# A nanobody against a bacterial nucleotidyl transferase domain

The surface our nanobody covers is a mixture of helices, strands and loops, with exposed hydrophobic side chains lying among acidic and basic ones. It belongs to a bacterial protein containing a polymerase nucleotidyl transferase domain.

The target sequence: MDSRADIIEQLKIFRKNLEKRIHVDRVIFFGSRVSGGPGGDSDIDLIVVSEDFAGKRFRHRPLGFYDYWTLEYPVDFLCYTTEEFDKLKDQVTIVRNAVDTGVEIS

The starting nanobody: EVQLVESGGGLVQAGGSLRLSCAASGSGFTTLEIGWYRQAPGKQRVVVASIFYNGKIDYSNSVKGRFTISRDNAKNTVYLQMNSLKPEDTAVYYCWLLDEDMDFYWGQGTQVTVSS

This is the structural model for those sequences.
């Protein structure tokens, strides 16, 4: 069983490996595993920001990311371009909530 | 283009219940996220609840356990069941939708007033 700190270290490795494929601007770890909310949601929630998503439909952007996923947890990827992220972080959206409550993975 | 129409607002005593509805219509869009925010006079908009396209639901802490967001994809409608209402819940409630092109749409809002 991984501690929160262990999960964060594994996510840093994921980001490093993903950077071999795309230019990664930001990765934000958020959701119930970060905030300690009630319930048994075991999913890891990640926002990934990259200009390389431009021109791709939102749901297709994480294609191939699971090749780099070594953690033993389900993951939800929310993939935004830098321009989309900048627009959404100031709106009433899941992105703003993630920025306010999440952990930056560097 | 997307149009959102809210309904179900009104005046209710504290402890009561209301069910808000938001019907989405239009063509040429794919929903990424749909939900509710509220705004009391002179205050900033506050997130209430949302449903992301993959089924993930998020609630603000102030409503968790009292409000339930749900969706009927066949009717293209989202609902907010509001139970155990408090005077602090008094606000205009807006349905909002974010499409896959990152365009926001808002309805005109529906007033909810909770009296003590």
């Amino acid at each position: 069983m991984d501690s929160r700190a262990d999960i964060i270290e594994q996510l840093k490795i994921f980001r490093k490996n993903l950077e071999k494929r795309i230019h990664v601007d930001r990765v934000i770890f958020f959701g119930s595993r970060v905030s300690g909310g009630p319930g048994g949601d075991s999913d890891i929630d990640l926002i990934v920001v990259s200009e390389d998503f431009a021109g791709k439909r939102f749901r297709h952007r994480p294609l191939g990311f699971y090749d780099y996923w070594t953690l033993e947890y389900p993951v939800d990827f929310l993939c935004y371009t830098t321009e989309e992220f900048d627009k959404l972080k100031d709106q009433v959206t899941i992105v703003r909530n993630a920025v306010d409550t999440g952990v930056e993975i560097s | 283009e997307v149009q959102l129409v809210e309904s179900g607002g009104g005046l209710v005593q504290a402890g009561g219940s209301l069910r808000l509805s938001c019907a989405a219509s239009g063509s040429g869009f794919t929903t990424l996220e749909i939900g509710w925010y509220r705004q009391a006079p002179g205050k900033q908009r506050v997130v209430v609840a949302s449903i992301f396209y993959n089924g993930k639901i998020d609630y603000s802490n102030s409503v968790k356990g009292r409000f339930t967001i749900s969706r009927d994809n066949a009717k293209n409608t989202v609902y907010l069941q509001m139970n155990s209402l408090k005077p602090e819940d008094t606000a205009v409630y807006y349905c909002w939708l974010l499409d896959e092109d990152m365009d926001f749409y808002w309805g005109q809002g529906t007033q909810v007033t909770v009296s003590s």

All the structures and binding effects we discuss are computed, and none has been measured. Residues are numbered sequentially along each chain, with no antibody numbering scheme. Edits are always in the binder, and we compare each mutant with the template, the best design up to that point.

## 1. Positions 53, 98 and 100

We begin with leucine in place of Tyr53, isoleucine in place of Leu98 and glutamine in place of Glu100. On the target, Tyr53 rests against Phe58 and Arg59, Leu98 meets Leu88, and Glu100 forms a salt bridge with Arg57.

The mutant is predicted to bind far worse, and has no reliable pose. Neutralizing Glu100 may contribute, though we cannot separate the edits.

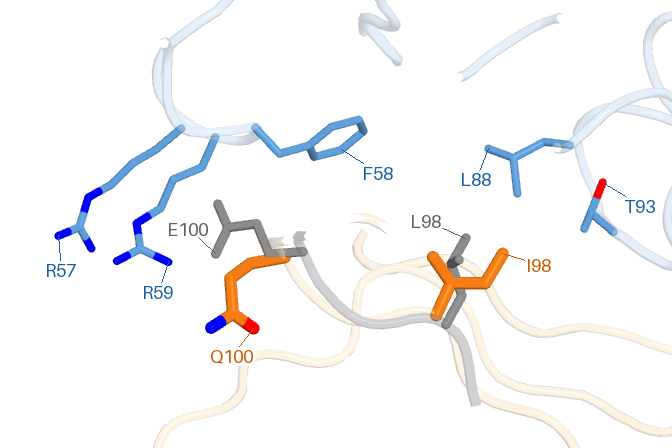
Glutamine in place of Glu100 and isoleucine in place of Leu98 near target Arg57 and Leu88, with old side chains gray, new ones orange and target residues blue. Here and below, any dashes link polar atoms that lie close in one sampled model; the text counts only contacts that most of the models share.

## 2. Positions 28, 53 and 100

Next come serine in place of Gly28, glycine in place of Tyr53 and tyrosine in place of Glu100. Gly28 has no lasting contact, while the others flank the target's Arg57 to Arg59 stretch.

Predicted affinity is much lower. The pose is uncertain, but an acid plausibly suits these arginines better than tyrosine does.

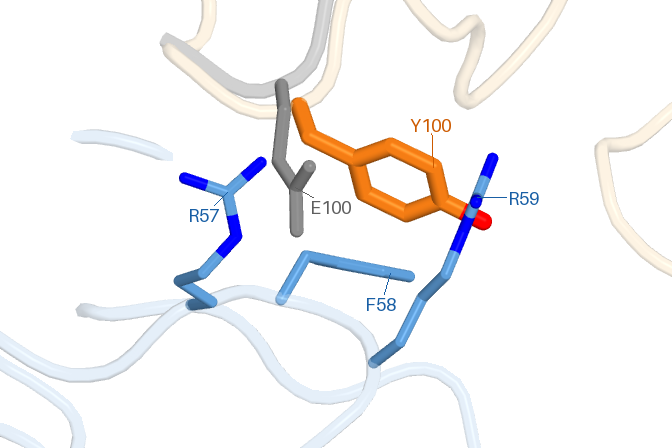
Tyrosine in place of Glu100, overlaid on the template's pose near target Arg57, Phe58 and Arg59.

## 3. Positions 52, 96 and 98

Here we have tyrosine in place of Phe52, and isoleucine in place of both Trp96 and Leu98. Phe52 sits against target Phe58, Leu78 and Ile94, Trp96 against Val92 and Thr93, and Leu98 against Leu88.

These edits are expected to hurt badly, and no dependable pose emerges. A hydroxyl at 52 might be costly among such oily neighbors.

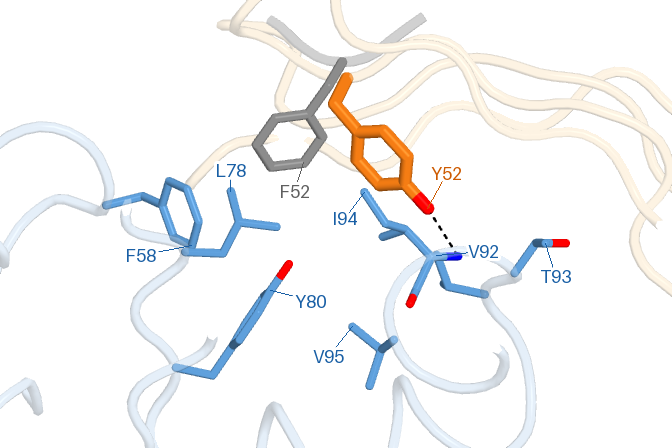
Tyrosine in place of Phe52, near target Phe58, Leu78 and Ile94.

## 4. Positions 53, 58 and 98

Consider phenylalanine in place of Tyr53, arginine in place of Asp58 and glycine in place of Leu98. The binder's Asp58, in CDR2, hydrogen-bonds to target Asn97, while the others touch target Phe58, Arg59 and Leu88.

This mutant is predicted to bind worse. Its placement is unclear, although glycine necessarily gives up the side chain that meets Leu88.

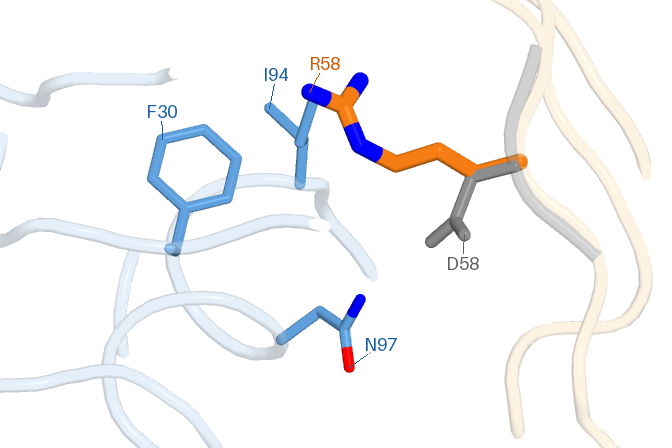
Arginine in place of Asp58, overlaid on the template's pose near target Phe30, Ile94 and Asn97.

## 5. Positions 33, 52 and 102

Now take leucine in place of Glu33, serine in place of Phe52 and glutamine in place of Met102. Glu33 hydrogen-bonds to the backbone of target Ile94. Phe52 and Met102 share target Phe58, and Met102 also reaches Tyr80 and Glu84.

Predicted affinity falls steeply, with no trustworthy pose. Losing hydrophobic cover around that target ring is a reasonable suspect.

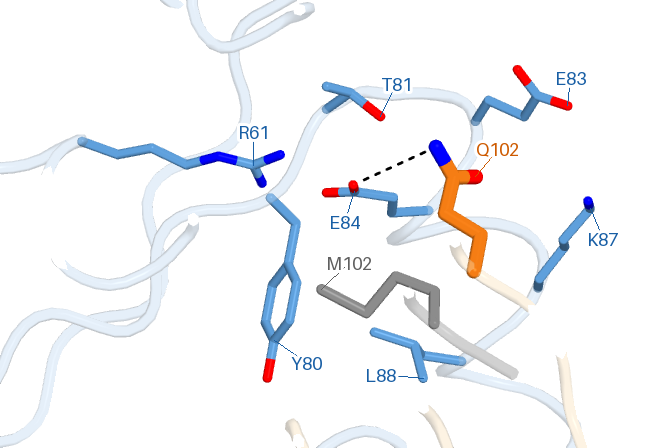
Glutamine in place of Met102, near target Tyr80, Glu84 and Lys87.

## 6. Positions 53, 100 and 102

This mutant has aspartate in place of Tyr53, tryptophan in place of Glu100 and histidine in place of Met102. The old residues together surround target Arg57, Phe58 and Arg59.

It is predicted to bind much worse and cannot be placed with confidence. Rigid rings may be poor substitutes for CDR3's flexible acid and methionine.

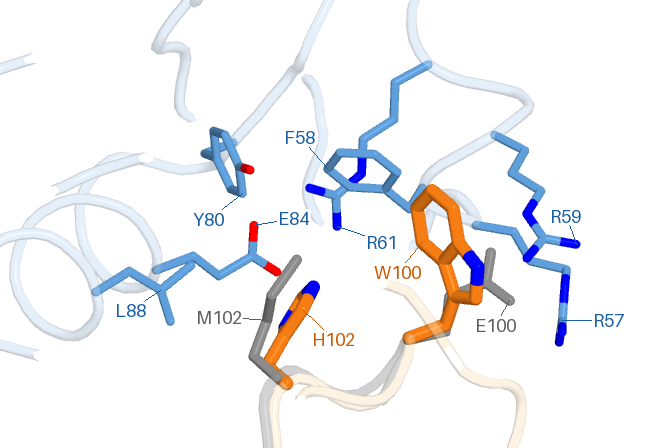
Histidine in place of Met102 and tryptophan in place of Glu100, overlaid on the template's pose near target Arg57, Phe58 and Tyr80.

## 7. Positions 33, 53 and 98

We turn to aspartate in place of Glu33, proline in place of Tyr53 and isoleucine in place of Leu98. The originals touch target Ile94, the Phe58 and Arg59 pair, and Leu88, respectively.

The combination is expected to hurt. Proline could distort CDR2, but without a firm pose that remains conjecture.

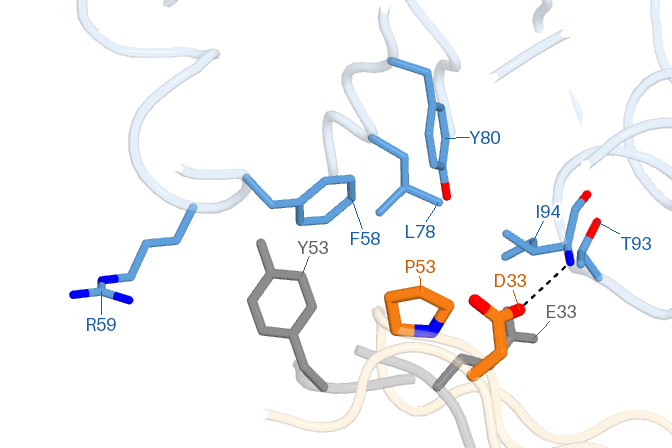
Proline in place of Tyr53 and aspartate in place of Glu33, near target Phe58, Arg59 and Ile94.

## 8. Positions 32, 58 and 104

Next are valine in place of Leu32, phenylalanine in place of Asp58 and methionine in place of Phe104. Leu32 leans on target Phe58, Asp58 bonds to Asn97, and Phe104 covers Leu88, Gln91 and Thr93.

The mutant is predicted to bind far better and becomes the template. Val32 and Met104 keep their predecessors' partners, while the new ring at 58 settles against target Phe30, Asp45, Leu78 and Ile94. Elsewhere, binder Lys56 gains a salt bridge with target Asp43, and binder Asp103 one with Lys87, though Glu33 loses its hold on Ile94. Covering a largely hydrophobic patch with a ring is an attractive explanation, but the edits share the credit.

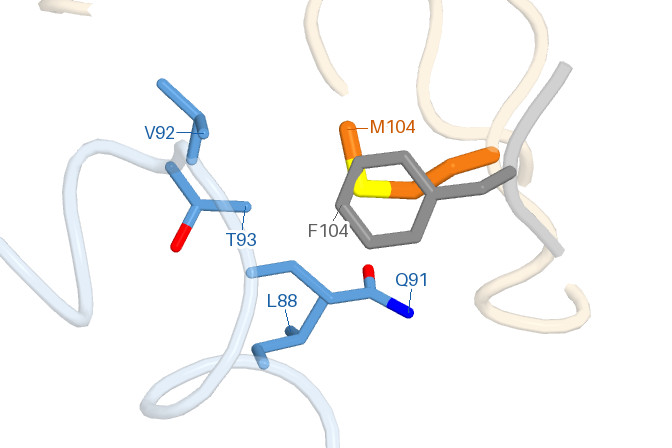
Methionine in place of Phe104, near target Leu88, Gln91 and Thr93.

## 9. Positions 30, 53 and 103

The new template receives serine in place of Thr30, glutamate in place of Tyr53 and serine in place of Asp103. Thr30 only grazes target Arg57 and Arg59, Tyr53 lies against Phe58 and Arg59, and Asp103 pairs with Lys87.

Predicted affinity is essentially unchanged, so the template stays. Glu53 rests on Arg59 and hydrogen-bonds to its backbone, while Ser103 gives up the salt bridge. Gains and losses may cancel.

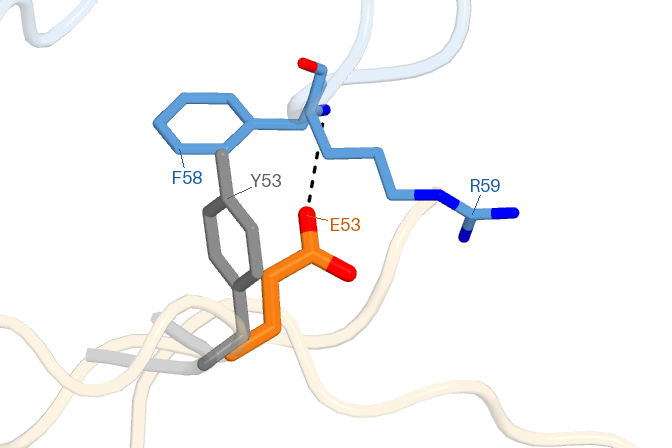
Glutamate in place of Tyr53, beside target Phe58 and Arg59.

## 10. Positions 32, 53 and 58

Here is leucine in place of Val32, phenylalanine in place of Tyr53 and leucine in place of the binder's Phe58. The first two touch target Phe58, and the third spans Phe30, Asp45, Leu78 and Ile94.

Predicted affinity is lower. Positions 32 and 53 keep their partners, but Leu58 reaches only target Ile94 and Asn97. Leucine probably covers this patch less fully than a ring.

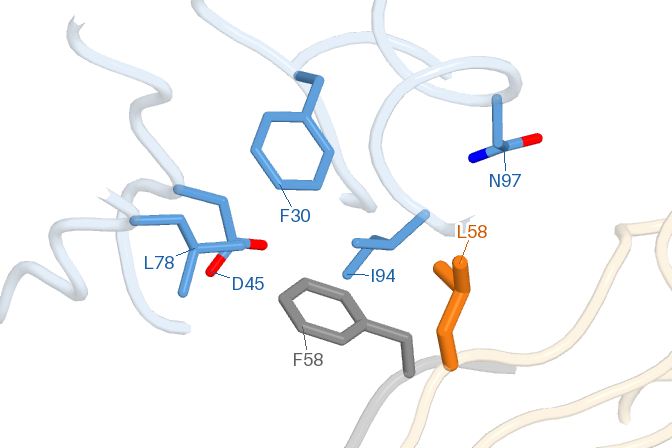
Leucine in place of binder Phe58, near target Phe30, Leu78, Ile94 and Asn97.

## 11. Positions 58, 100 and 103

Now we have leucine in place of both Phe58 and Glu100, and asparagine in place of Asp103. The ring covers the target's Phe30 patch. In this template, Glu100 pairs with target Arg59 and bonds to the Phe58 backbone, and Asp103 pairs with Lys87.

These edits are expected to hurt severely, leaving the pose unresolved. Removing the ring and both charges together may cost too much.

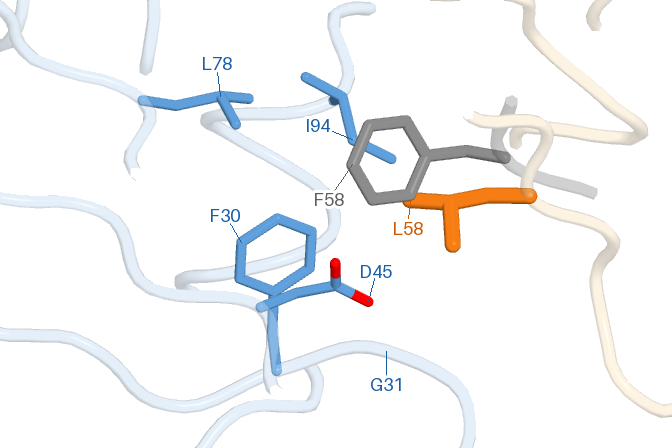
Leucine in place of binder Phe58, near target Phe30, Asp45, Leu78 and Ile94.

## 12. Positions 30, 33 and 52

Take glutamate in place of Thr30, phenylalanine in place of Glu33 and proline in place of Phe52. The first two merely brush the target, whereas Phe52 nestles against its Phe58, Leu78 and Ile94.

The mutant is predicted to bind far worse. Its pose is doubtful, but proline seems unlikely to fill the space the ring leaves.

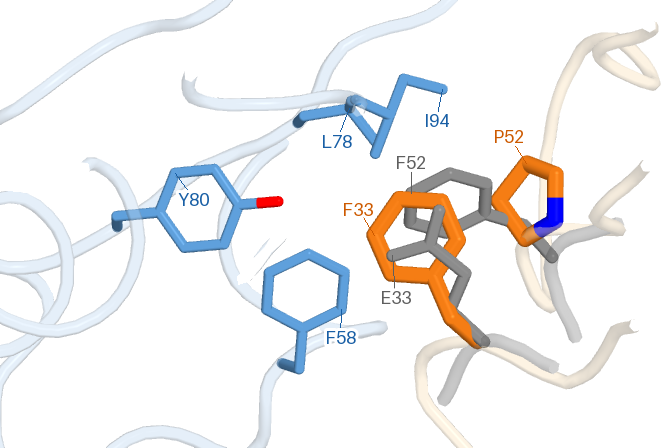
Proline in place of Phe52 and phenylalanine in place of Glu33, near target Phe58, Leu78 and Ile94.

## 13. Positions 32, 56 and 104

This one carries leucine in place of Val32, aspartate in place of Lys56 and histidine in place of Met104. On the target, Val32 meets Phe58, Lys56 forms salt bridges with Asp43, Asp45 and Asp76, and Met104 lies along Leu88, Gln91 and Thr93.

Predicted affinity drops sharply, and there is no convincing pose. An acid facing that acidic cluster would probably be repelled.

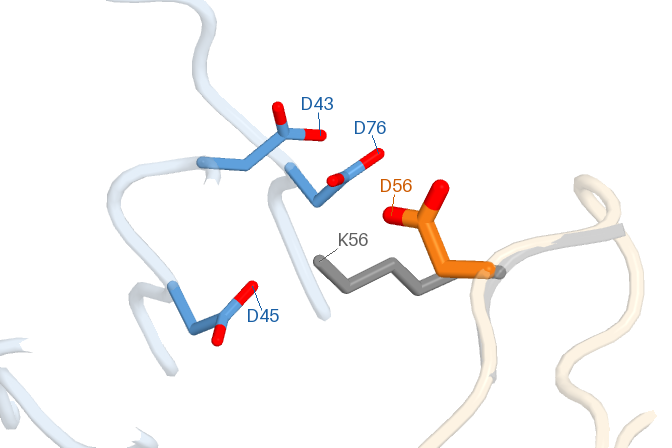
Aspartate in place of Lys56, overlaid on the template's pose near target Asp43, Asp45 and Asp76.

## 14. Positions 31, 53 and 98

Next come isoleucine in place of Thr31, glutamate in place of Tyr53 and isoleucine in place of Leu98. Thr31 skims target Arg59, Tyr53 rests on Phe58 and Arg59, and Leu98 meets Leu88.

The combination is expected to help, and it becomes the template. Ile31 makes no lasting contact, Ile98 keeps Leu88, and Glu53 lies against Arg59 and bonds to its backbone. Binder Glu100 trades its Arg59 salt bridge for packing against Arg57, and Met102 reaches Leu88. An acid may suit this basic edge, but Glu53 also appeared in a neutral mutant, and Ile98 in several poorer ones, so neither earns sole credit.

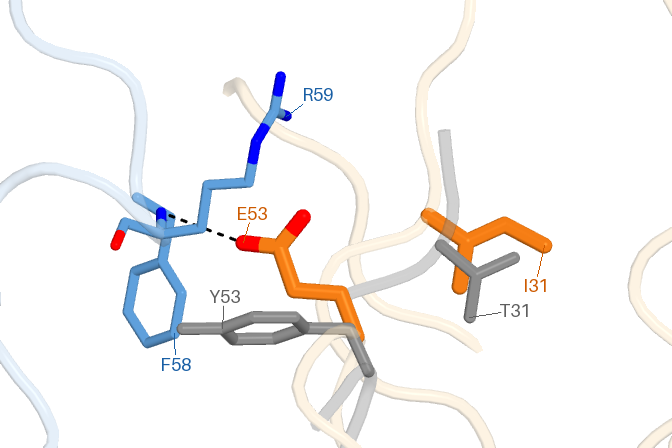
Glutamate in place of Tyr53 and isoleucine in place of Thr31, near target Phe58 and Arg59.

## 15. Positions 32, 53 and 103

Consider histidine in place of Val32, proline in place of Glu53 and phenylalanine in place of Asp103. The old residues engage target Phe58, Arg59 and Lys87, respectively.

This mutant is predicted to bind much worse. His32 still touches target Phe58, but Pro53 and Phe103 find no stable partners, and binder Glu100 and Met102 lose contacts too. The hold on the target's basic edge appears to loosen.

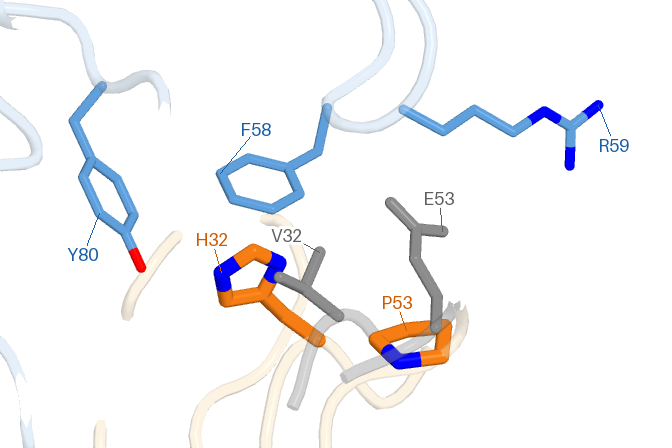
Histidine in place of Val32 and proline in place of Glu53, near target Phe58, Arg59 and Tyr80.

## 16. Positions 50, 52 and 56

Here we have glycine in place of Ser50, tryptophan in place of Phe52 and tyrosine in place of Lys56. Ser50 grazes target Ile94, Phe52 meets Phe58 and Leu78, and Lys56 pairs with Asp45 and Asp76.

Predicted affinity is far lower. Trp52 adds a hydrogen bond to target Tyr80 and Tyr56 one to Asp45, yet Lys56's salt bridges vanish, and binder Phe58 loses Asp45 and Leu78. The bulkier residues may crowd that ring aside, so new contacts can come at a price.

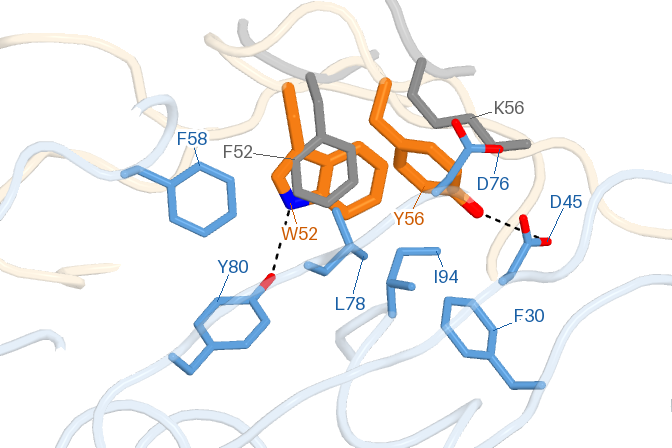
Tyrosine in place of Lys56 and tryptophan in place of Phe52, near target Asp45, Asp76, Leu78 and Tyr80.

## 17. Positions 58, 98 and 103

Now take tyrosine in place of Phe58, leucine in place of Ile98 and glutamate in place of Asp103. The ring spans target Phe30, Asp45, Leu78 and Ile94, while Ile98 meets Leu88 and Asp103 pairs with Lys87.

These conservative edits are expected to hurt. Leu98 and Glu103 keep their partners, but Tyr58 loses Ile94, and the binder's framework Val47 leaves target Val92 and Thr93. The hydroxyl perhaps shifts the fit.

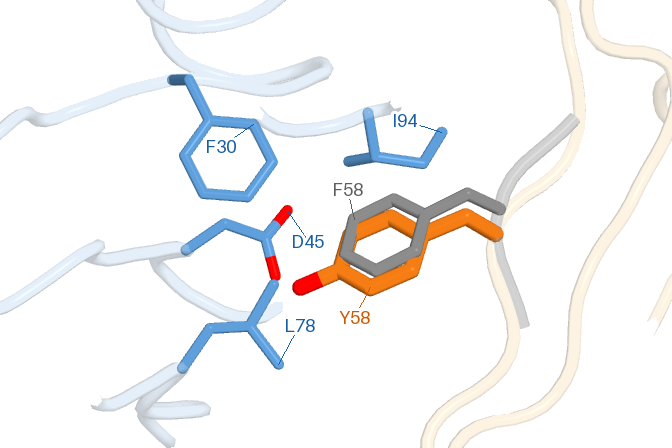
Tyrosine in place of binder Phe58, near target Phe30, Asp45, Leu78 and Ile94.

## 18. Positions 50, 52 and 56

This mutant has phenylalanine in place of Ser50, leucine in place of Phe52 and arginine in place of Lys56. Ser50 lies near target Ile94, Phe52 against Phe58 and Leu78, and Lys56 between Asp45 and Asp76.

It is predicted to bind far worse, with no reliable pose. Arginine preserves the charge, so altered shapes within CDR2 may be responsible.

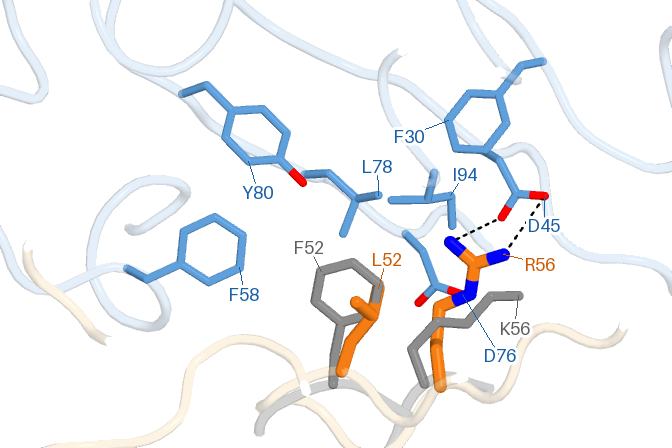
Arginine in place of Lys56 and leucine in place of Phe52, near target Asp45, Phe58, Asp76 and Leu78.

## 19. Positions 32, 33 and 50

We come to tryptophan in place of Val32, phenylalanine in place of Glu33 and asparagine in place of Ser50. Val32 touches target Phe58, and the others lightly brush Ile94.

Predicted affinity is much lower, and the pose is uncertain. All the replacements are larger, so crowding is possible.

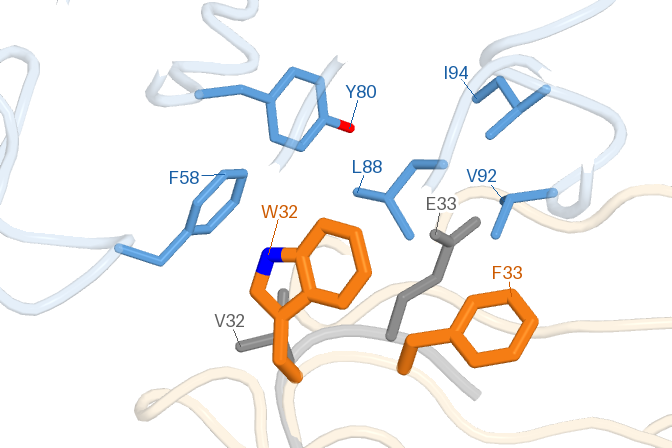
Tryptophan in place of Val32 and phenylalanine in place of Glu33, near target Phe58, Tyr80 and Ile94.

## What this target wants

The best design is mutant 14, which carries Ile31, Val32, Glu53, Phe58, Ile98 and Met104. It is predicted to bind far better than the start, with a confidently modelled interface.

Its sequence: EVQLVESGGGLVQAGGSLRLSCAASGSGFTIVEIGWYRQAPGKQRVVVASIFENGKIFYSNSVKGRFTISRDNAKNTVYLQMNSLKPEDTAVYYCWLIDEDMDMYWGQGTQVTVSS

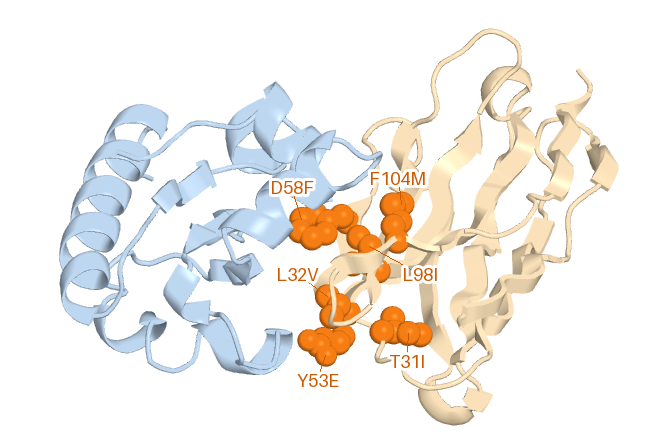
The final complex, with the target pale blue, the binder pale orange and side chains that differ from the start as orange spheres.

Remembering that no edit is tested alone, we find that the predictions favor a closely fitted hydrophobic center. They prefer phenylalanine at binder 58, over target Phe30, Leu78 and Ile94, and at 52, against target Phe58 and Leu78. Compact Val32 and flexible Met102 also meet target Phe58. Nearby, binder Ile98 touches target Leu88, and Met104 and Val47 cover the Gln91 to Thr93 loop.

Around that center, the predictions favor matched charges: lysine at binder 56 for target Asp45 and Asp76, and glutamates at 53 and 100 along Arg57 to Arg59. Asp103 pairs with target Lys87, although one mutant with serine there holds level.

They weigh against proline at binder 52 or 53, large rings at 32 or 33, polar replacements for Met102, and removing the charge at 56 or 100. Even tyrosine at 52 or 58 appears only in mutants with lower predicted affinity, so both are best kept as plain phenylalanine.